# Shaping a minibinder against PtsN

The starting design is an 87-residue minibinder with no reliably placed position on its target, the bacterial PTS IIA-like nitrogen-regulatory protein PtsN. All structures and binding changes here are a computer model's predictions, not observations.

Target sequence: MIGELMGPNGIILDLEVREKERVLRTLAEGLRADGAVSDVEEFLAHVAQREAQGTTSVGHGLAIPHAKSSAVVRPALAMGRTREEIQEEALDGTRPRLFFMIAVPQGDDSSHLKVLSSLARLVMHQEVREGLLSAKDPEEVRRIISEAEGLISG

Starting binder: MDRRELREFEEDWDDPPDPLFNEALILIRALRRRNHPYRYIRRILREFFERVRRRIGNEEEREQLDELAEFFMNLLSEEFLREARRR

Computed backbone of the complex, before any changes:
């Protein structure tokens, strides 16, 4: 269940930054505060290396920055929502407002695929994306994700 | 990308599946840059995922791959509909 990967400091709403790097740093700092990331700079460097292979701004207003890294202690997921679109165009011409940062320990390839596929299954539904964009607080985010996982699993 | 190039691309992909997500994005971008219509890109990407799927022996990983593939099919399908309404 991907909701279990989201710690108390991993859901950050109404980010007022306009630059992707500042969004990524804020999310990585949340993952460090939750104890999942041991070194923010090392993790962000690995995310940047992954991004250099191709943008993770996938479309539908989503970006899914991710990395396997020795700076990650356990699999974790952070979500950020920005007040305004970030200046990075996705495959479908949209610009992202929802960011899902996936952190996975080095060598844990099966967790990486599992988190990516589970997340993709949820966020491909427009009602889930719209709910996350309008959520008032992190508890509503968790409820939306938990309910979506329960319905798709049933 | 033609069939021989796709096979050579797949041969470089005996490694773990996290490169698969990025390679799908790279493939989509390459085809869009050449002005291919989204329905063509969807077909090529489906063929790509089908070839990768055949090399996976673990049923759980196949299901995870299918979910990821469906995400990309949905993404490209909505873009196709959006373009059609604009015309």
């Amino acid at each position: 269940m991907i909701g279990e990967l989201m710690g108390p400091n991993g859901i950050i709403l109404d980010l007022e930054v306009r630059e992707k790097e500042r969004v990524l740093r804020t999310l990585a700092e949340g993952l460090r505060a939750d104890g999942a990331v041991s070194d923010v700079e090392e993790f962000l460097a690995h995310v940047a290396q992954r991004e250099a292979q191709g943008t993770t701004s996938v479309g539908h207003g989503l970006a899914i920055p991710h990395a396997k890294s020795s700076a990650v202690v356990r699999p974790a997921l952070a979500m950020g929502r920005t007040r305004e679109e970030i200046q990075e165009e996705a495959l479908d011409g949209t610009r992202p407002r929802l960011f899902f940062m996936i952190a996975v320990p080095q060598g844990d390839d099966s967790s990486h695929l599992k988190v990516l596929s589970s997340l993709a299954r949820l966020v491909m539904h427009q009602e889930v994306r719209e709910g996350l964009l309008s959520a008032k607080d992190p508890e509503e985010v968790r409820r939306i994700i938990s309910e979506a996982e329960g319905l798709i699993s049933g | 990308m033609d069939r021989r190039e796709l096979r050579e691309f797949e041969e470089d992909w005996d490694d773990p599946p996290d490169p698969l997500f990025n390679e799908a994005l790279i493939l989509i971008r390459a085809l869009r840059r050449r002005n291919h219509p989204y329905r063509y890109i969807r077909r090529i990407l489906r063929e790509f995922f089908e070839r990768v799927r055949r090399r996976i022996g673990n049923e759980e990983e196949r299901e995870q791959l299918d979910e990821l593939a469906e995400f990309f099919m949905n993404l490209l399908s909505e873009e196709f509909l959006r373009e059609a309404r604009r015309r």

Each variant is built on and compared with the parent, the best design so far. Residues belong to the binder unless attributed to PtsN or the target.

## Binder helices 4 and 2

What does p.Leu75Asn + p.Glu78His do in helix 4, where neither original residue has assignable contacts? The variant is disfavored by the calculation and dropped. Its placement remains uncertain, so contacts offer no explanation.

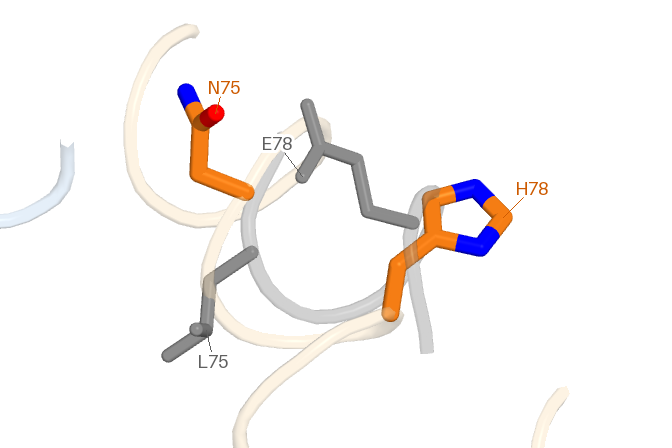
p.Leu75Asn + p.Glu78His, with the old binder overlaid on the new pose, old side chains gray and new ones orange; target residues, blue in other close-ups, are too distant to draw. Throughout, dashed lines are the polar contacts of just the one model drawn; the text goes by what most predictions agree on, which may be fewer bonds.

How does p.Phe71Trp fare, enlarging a helix 4 ring that has no defined partners? Predicted affinity falls, and Phe71 stays. The binder still lacks a clear position, leaving the cause unknown.

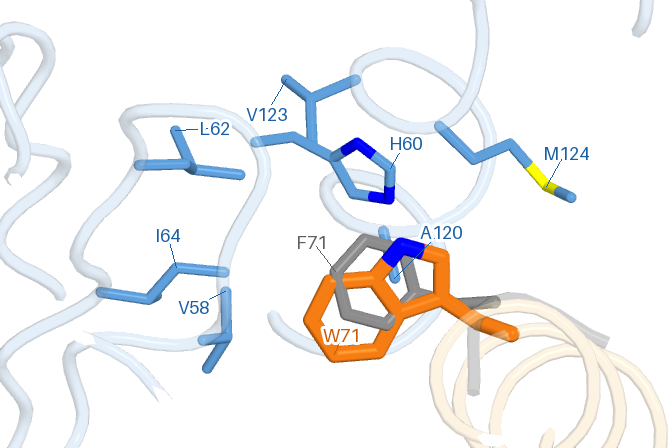
p.Phe71Trp with target residues including Val58, Ala120 and Met124.

What follows from p.Asn22Asp, which puts a charge at a helix 2 position with no established contacts? The calculation favors it, and it becomes the parent. The binder now takes a defined position, with Asp22 lying against PtsN Arg50 in a salt bridge and hydrogen-bonding to PtsN His66. A carboxylate probably anchors this basic patch better than a neutral amide of similar size.

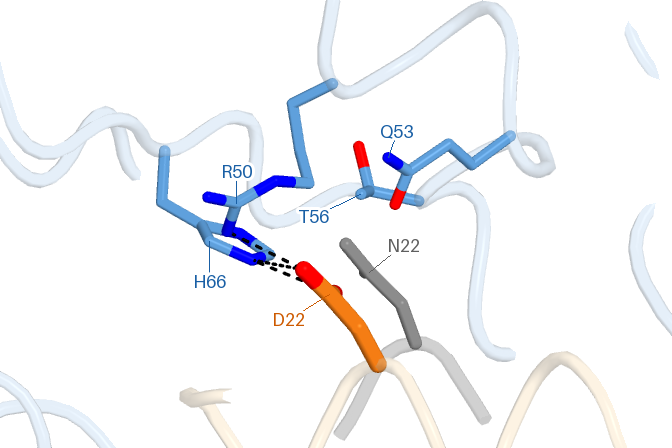
p.Asn22Asp with target Arg50, Gln53, Thr56 and His66.

In helix 4, Leu68 rests against PtsN Leu116 and Ser117, so what happens with p.Leu68Phe? It is predicted to be severely damaging, and leucine stays. The binder can no longer be placed reliably, suggesting that the rigid, larger ring does not fit against this target helix.

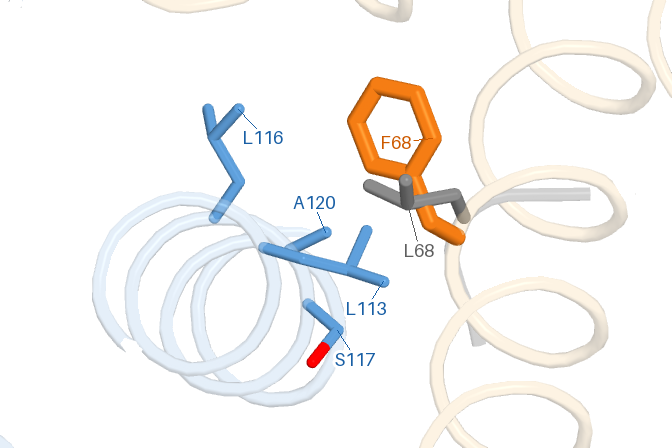
p.Leu68Phe with target Leu113, Leu116, Ser117 and Ala120.

## The binder loop and its neighboring helices

What comes of p.Asp18Glu + p.Arg32Lys? In the loop, Asp18 forms a salt bridge with PtsN Lys68 but also touches the target's like-charged Asp109, while Arg32 in helix 2 grazes PtsN Leu91. Predicted affinity rises, and both mutations are kept. Glu18 trades the old contacts for a hydrogen bond to PtsN Gln53, and Lys32 keeps the same faint contact. Relief of charge repulsion may help, though neither mutation can be credited alone.

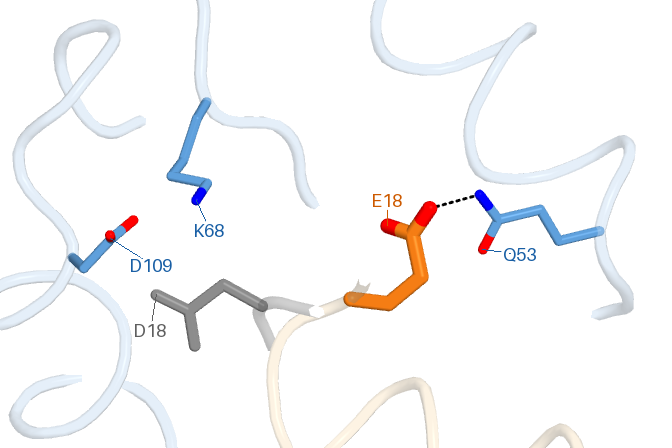
p.Asp18Glu with target Gln53, Lys68 and Asp109.

How does the complex respond to p.Pro17Ala + p.Glu67Asp? Loop residue Pro17 has no lasting partner, and Glu67 in helix 4 lies against PtsN Arg121 in a salt bridge. The pair is predicted to be advantageous and is carried forward. Ala17 brushes PtsN Leu113, while Asp67 keeps the bridge and also meets PtsN Ser117. Glu18 now pairs with target Lys68, near Asp109, although Pro19 leaves PtsN His112 and Leu75 leaves PtsN Val58. A freer loop, a closer-fitting short acid, or both could account for the gain.

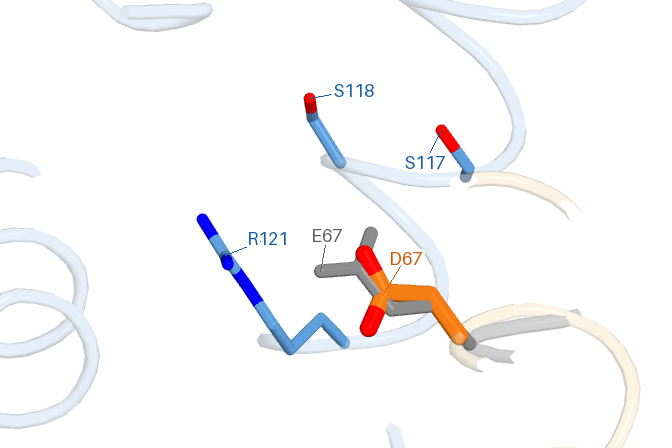
p.Glu67Asp with target Ser117, Ser118 and Arg121.

What if helix 4 side chains are shortened by p.Glu61Asp + p.Gln64Asn? Glu61 only skims PtsN Leu113, whereas Gln64 lies across PtsN Leu113, Lys114 and Ser117. The change is predicted to destabilize the complex and is discarded. Asp61 settles against target Leu113, and Asn64 hydrogen-bonds to target Ser117 but no longer reaches target Lys114. Glu18 also loses a hydrogen bond to PtsN His112. The losses may outweigh the gains.

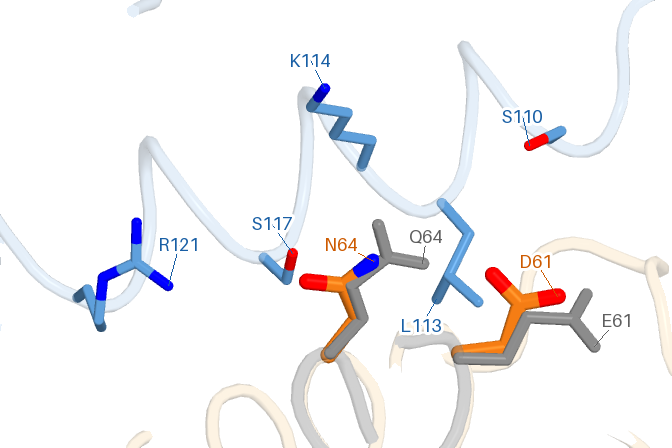
p.Glu61Asp + p.Gln64Asn with target residues including Leu113, Lys114 and Ser117.

With Phe71 now nestled among PtsN Val58, Ala120 and Met124, what does p.Phe71Tyr do? Predicted affinity falls, so the parent stands. Tyrosine keeps those partners, but Phe21 loses contact with PtsN Ile64. The added hydroxyl probably suits this nonpolar patch poorly and may nudge the binder aside.

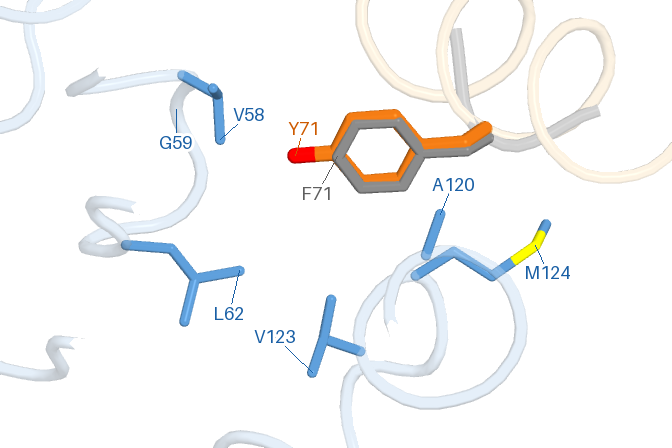
p.Phe71Tyr with target residues including Val58, Ala120 and Met124.

What is the effect of p.Glu18Val + p.Glu61Gly? Glu18 engages the target through a salt bridge to Lys68, a hydrogen bond to His112 and contact with Asp109, while Glu61 just reaches PtsN Leu113. The calculation disfavors this variant, and it is set aside. Neither new residue holds a target contact. Losing the loop's polar interactions could explain the result, as could glycine's tendency to weaken a helix.

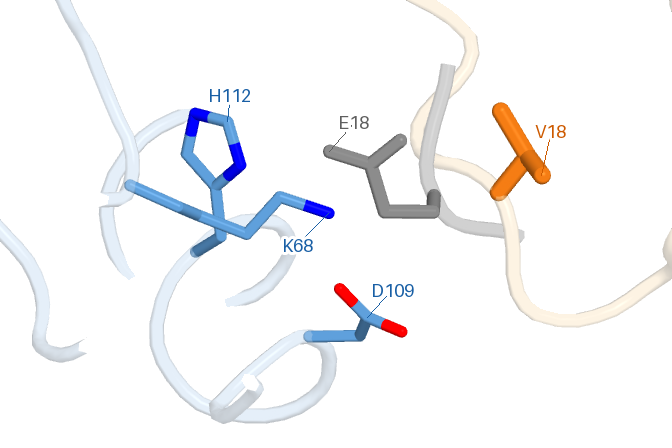
p.Glu18Val with target Lys68, Asp109 and His112.

And what of p.Glu18Gln, which neutralizes that same partner of PtsN Lys68 and His112 while keeping its length? It is predicted to be damaging, and Glu18 stays. Gln18 finds no lasting partner, and although Pro19 regains PtsN His112, Glu78 loses a hydrogen bond to PtsN His60. The negative charge appears to matter here, despite the target's nearby Asp109.

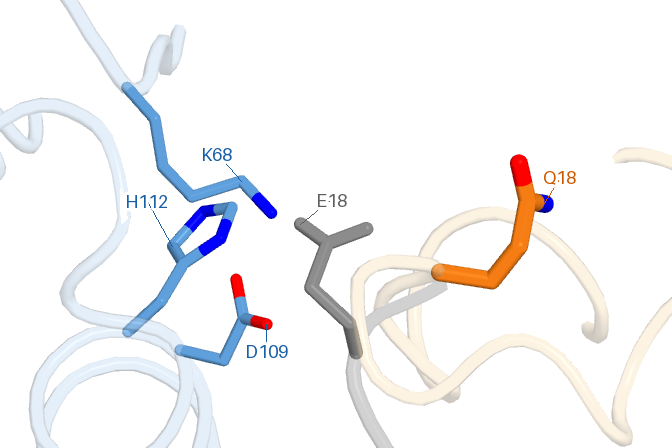
p.Glu18Gln with target Lys68, Asp109 and His112.

## Around target Val58 and Leu113

How does p.Leu25Glu + p.Phe71Ile turn out? Leu25 in helix 2 and Phe71 in helix 4 both press on PtsN Val58, and the ring also covers PtsN Ala120 and Met124. Predicted affinity falls sharply, and neither mutation is kept. The binder loses its defined position. A charge against a nonpolar surface and the loss of a broad ring are both plausible causes.

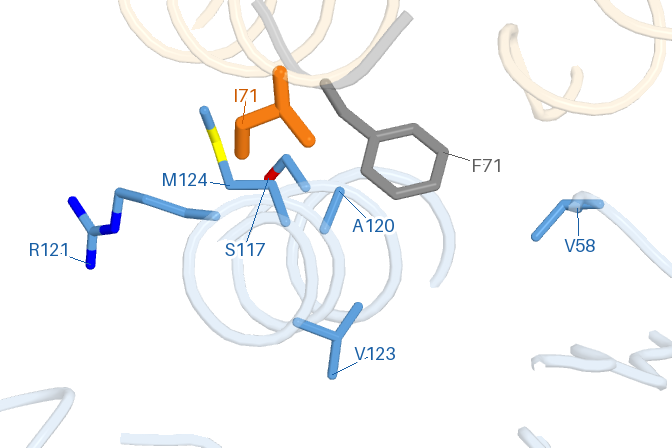
p.Phe71Ile, with the variant overlaid on the parent's pose, beside target residues including Val58, Ala120 and Met124.

What does p.Ala17Leu bring to the loop, where alanine lightly touches PtsN Leu113? It is predicted to be tolerated, with essentially no change, and the parent keeps Ala17. Leu17 rests more fully on target Leu113, but Phe21 parts from PtsN Ile64, so the effects may cancel.

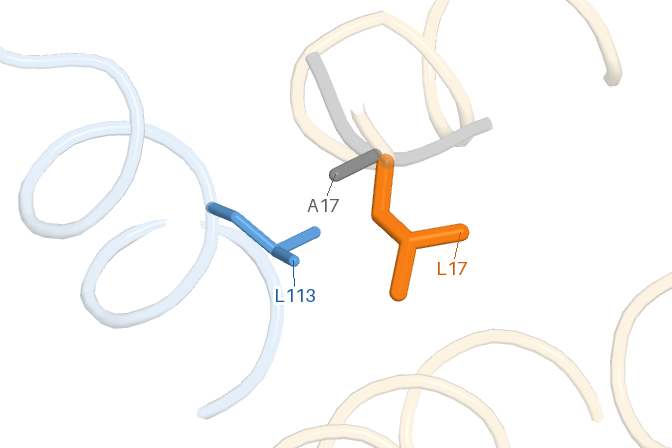
p.Ala17Leu with target Leu113.

What happens when p.Leu25His replaces the leucine lying on PtsN Val58? The variant is strongly disfavored by the calculation and dropped. His25 contacts PtsN Leu91 instead, Leu75 picks up target Val58, and Glu18 loses its salt bridge to PtsN Lys68. Together with the glutamate variant, this suggests that position 25 needs a nonpolar side chain.

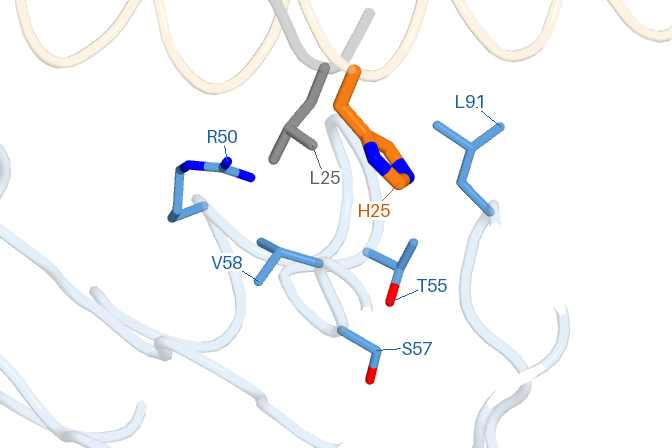
p.Leu25His with target residues including Arg50, Val58 and Leu91.

## The edges of the interface

What does p.Gln64Asn do alone, shortening the residue that spans PtsN Leu113, Lys114 and Ser117? It is predicted to destabilize the complex, so Gln64 remains. Asn64 again gains a hydrogen bond to target Ser117 and loses target Lys114, which now pairs with the binder's Glu60. Glu18 loses its packing against PtsN Lys68 and Asp109 and its hydrogen bond to PtsN His112. Glutamine's reach seems more valuable than the new polar contacts.

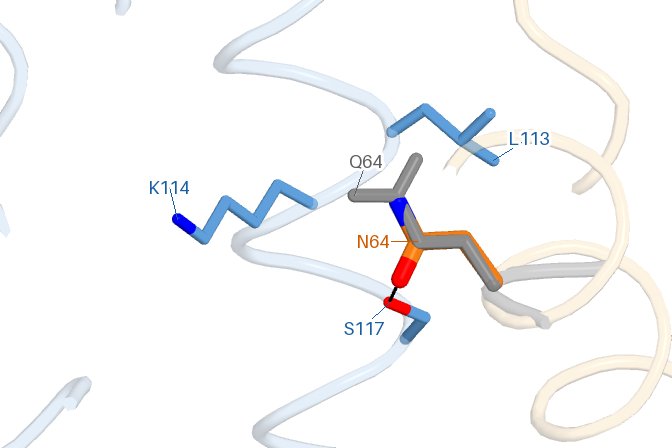
p.Gln64Asn with target Leu113, Lys114 and Ser117.

How about p.Gln64Met + p.Asp67Glu? Gln64 covers that same stretch, while Asp67 touches PtsN Ser117 and pairs with PtsN Arg121. Predicted affinity falls, and the parent is retained. Met64 keeps glutamine's partners, and Glu67 keeps the salt bridge but loses target Ser117. That loss may contribute, as may removing the amide at position 64.

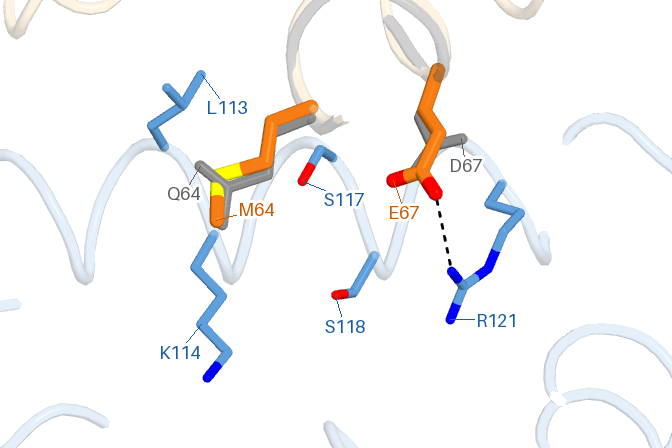
p.Gln64Met + p.Asp67Glu with target residues including Leu113, Lys114, Ser117 and Arg121.

What results from p.Trp13Tyr, at a loop position with no persistent target contact? The calculation favors it, and it is kept. Tyr13 has no lasting partner either, and Glu18 lies less closely against PtsN Lys68 while retaining the salt bridge. The contacts do not explain this gain.

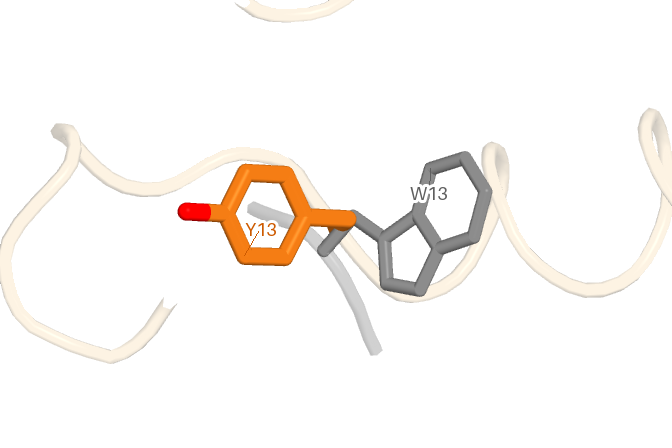
p.Trp13Tyr, with no target residue near enough to draw.

## The whole interface

The best design carries p.Trp13Tyr + p.Pro17Ala + p.Asp18Glu + p.Asn22Asp + p.Arg32Lys + p.Glu67Asp. The calculation favors it greatly over the start and models its interface with confidence.

Final binder: MDRRELREFEEDYDDPAEPLFDEALILIRALKRRNHPYRYIRRILREFFERVRRRIGNEEEREQLDDLAEFFMNLLSEEFLREARRR

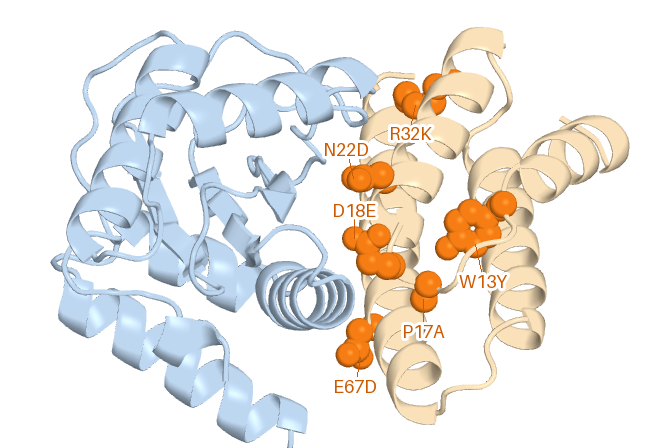
The final complex, with the target pale blue, the binder pale orange and side chains that differ from the start as orange spheres.

The predictions favor a nonpolar center, with Phe21, Leu25, Phe71 and Leu75 gathered around PtsN Val58, and Leu68 against PtsN Ser117. Around it they favor acids facing the target's bases: Asp22 at PtsN Arg50, Glu18 at PtsN Lys68 and Asp67 at PtsN Arg121, though the last is tested only alongside other mutations. Position 64 does best with glutamine's long, neutral side chain. Glu78 and Arg82 add salt bridges to PtsN Arg129 and Asp92 respectively, whose individual worth is untested.

The predictions argue against polar groups at position 25, a bulky ring at 68, a hydroxyl on the ring at 71, shortening Gln64 and removing the charge at 18. They also favor judging the interface as a whole, since a new local contact often comes with a loss elsewhere.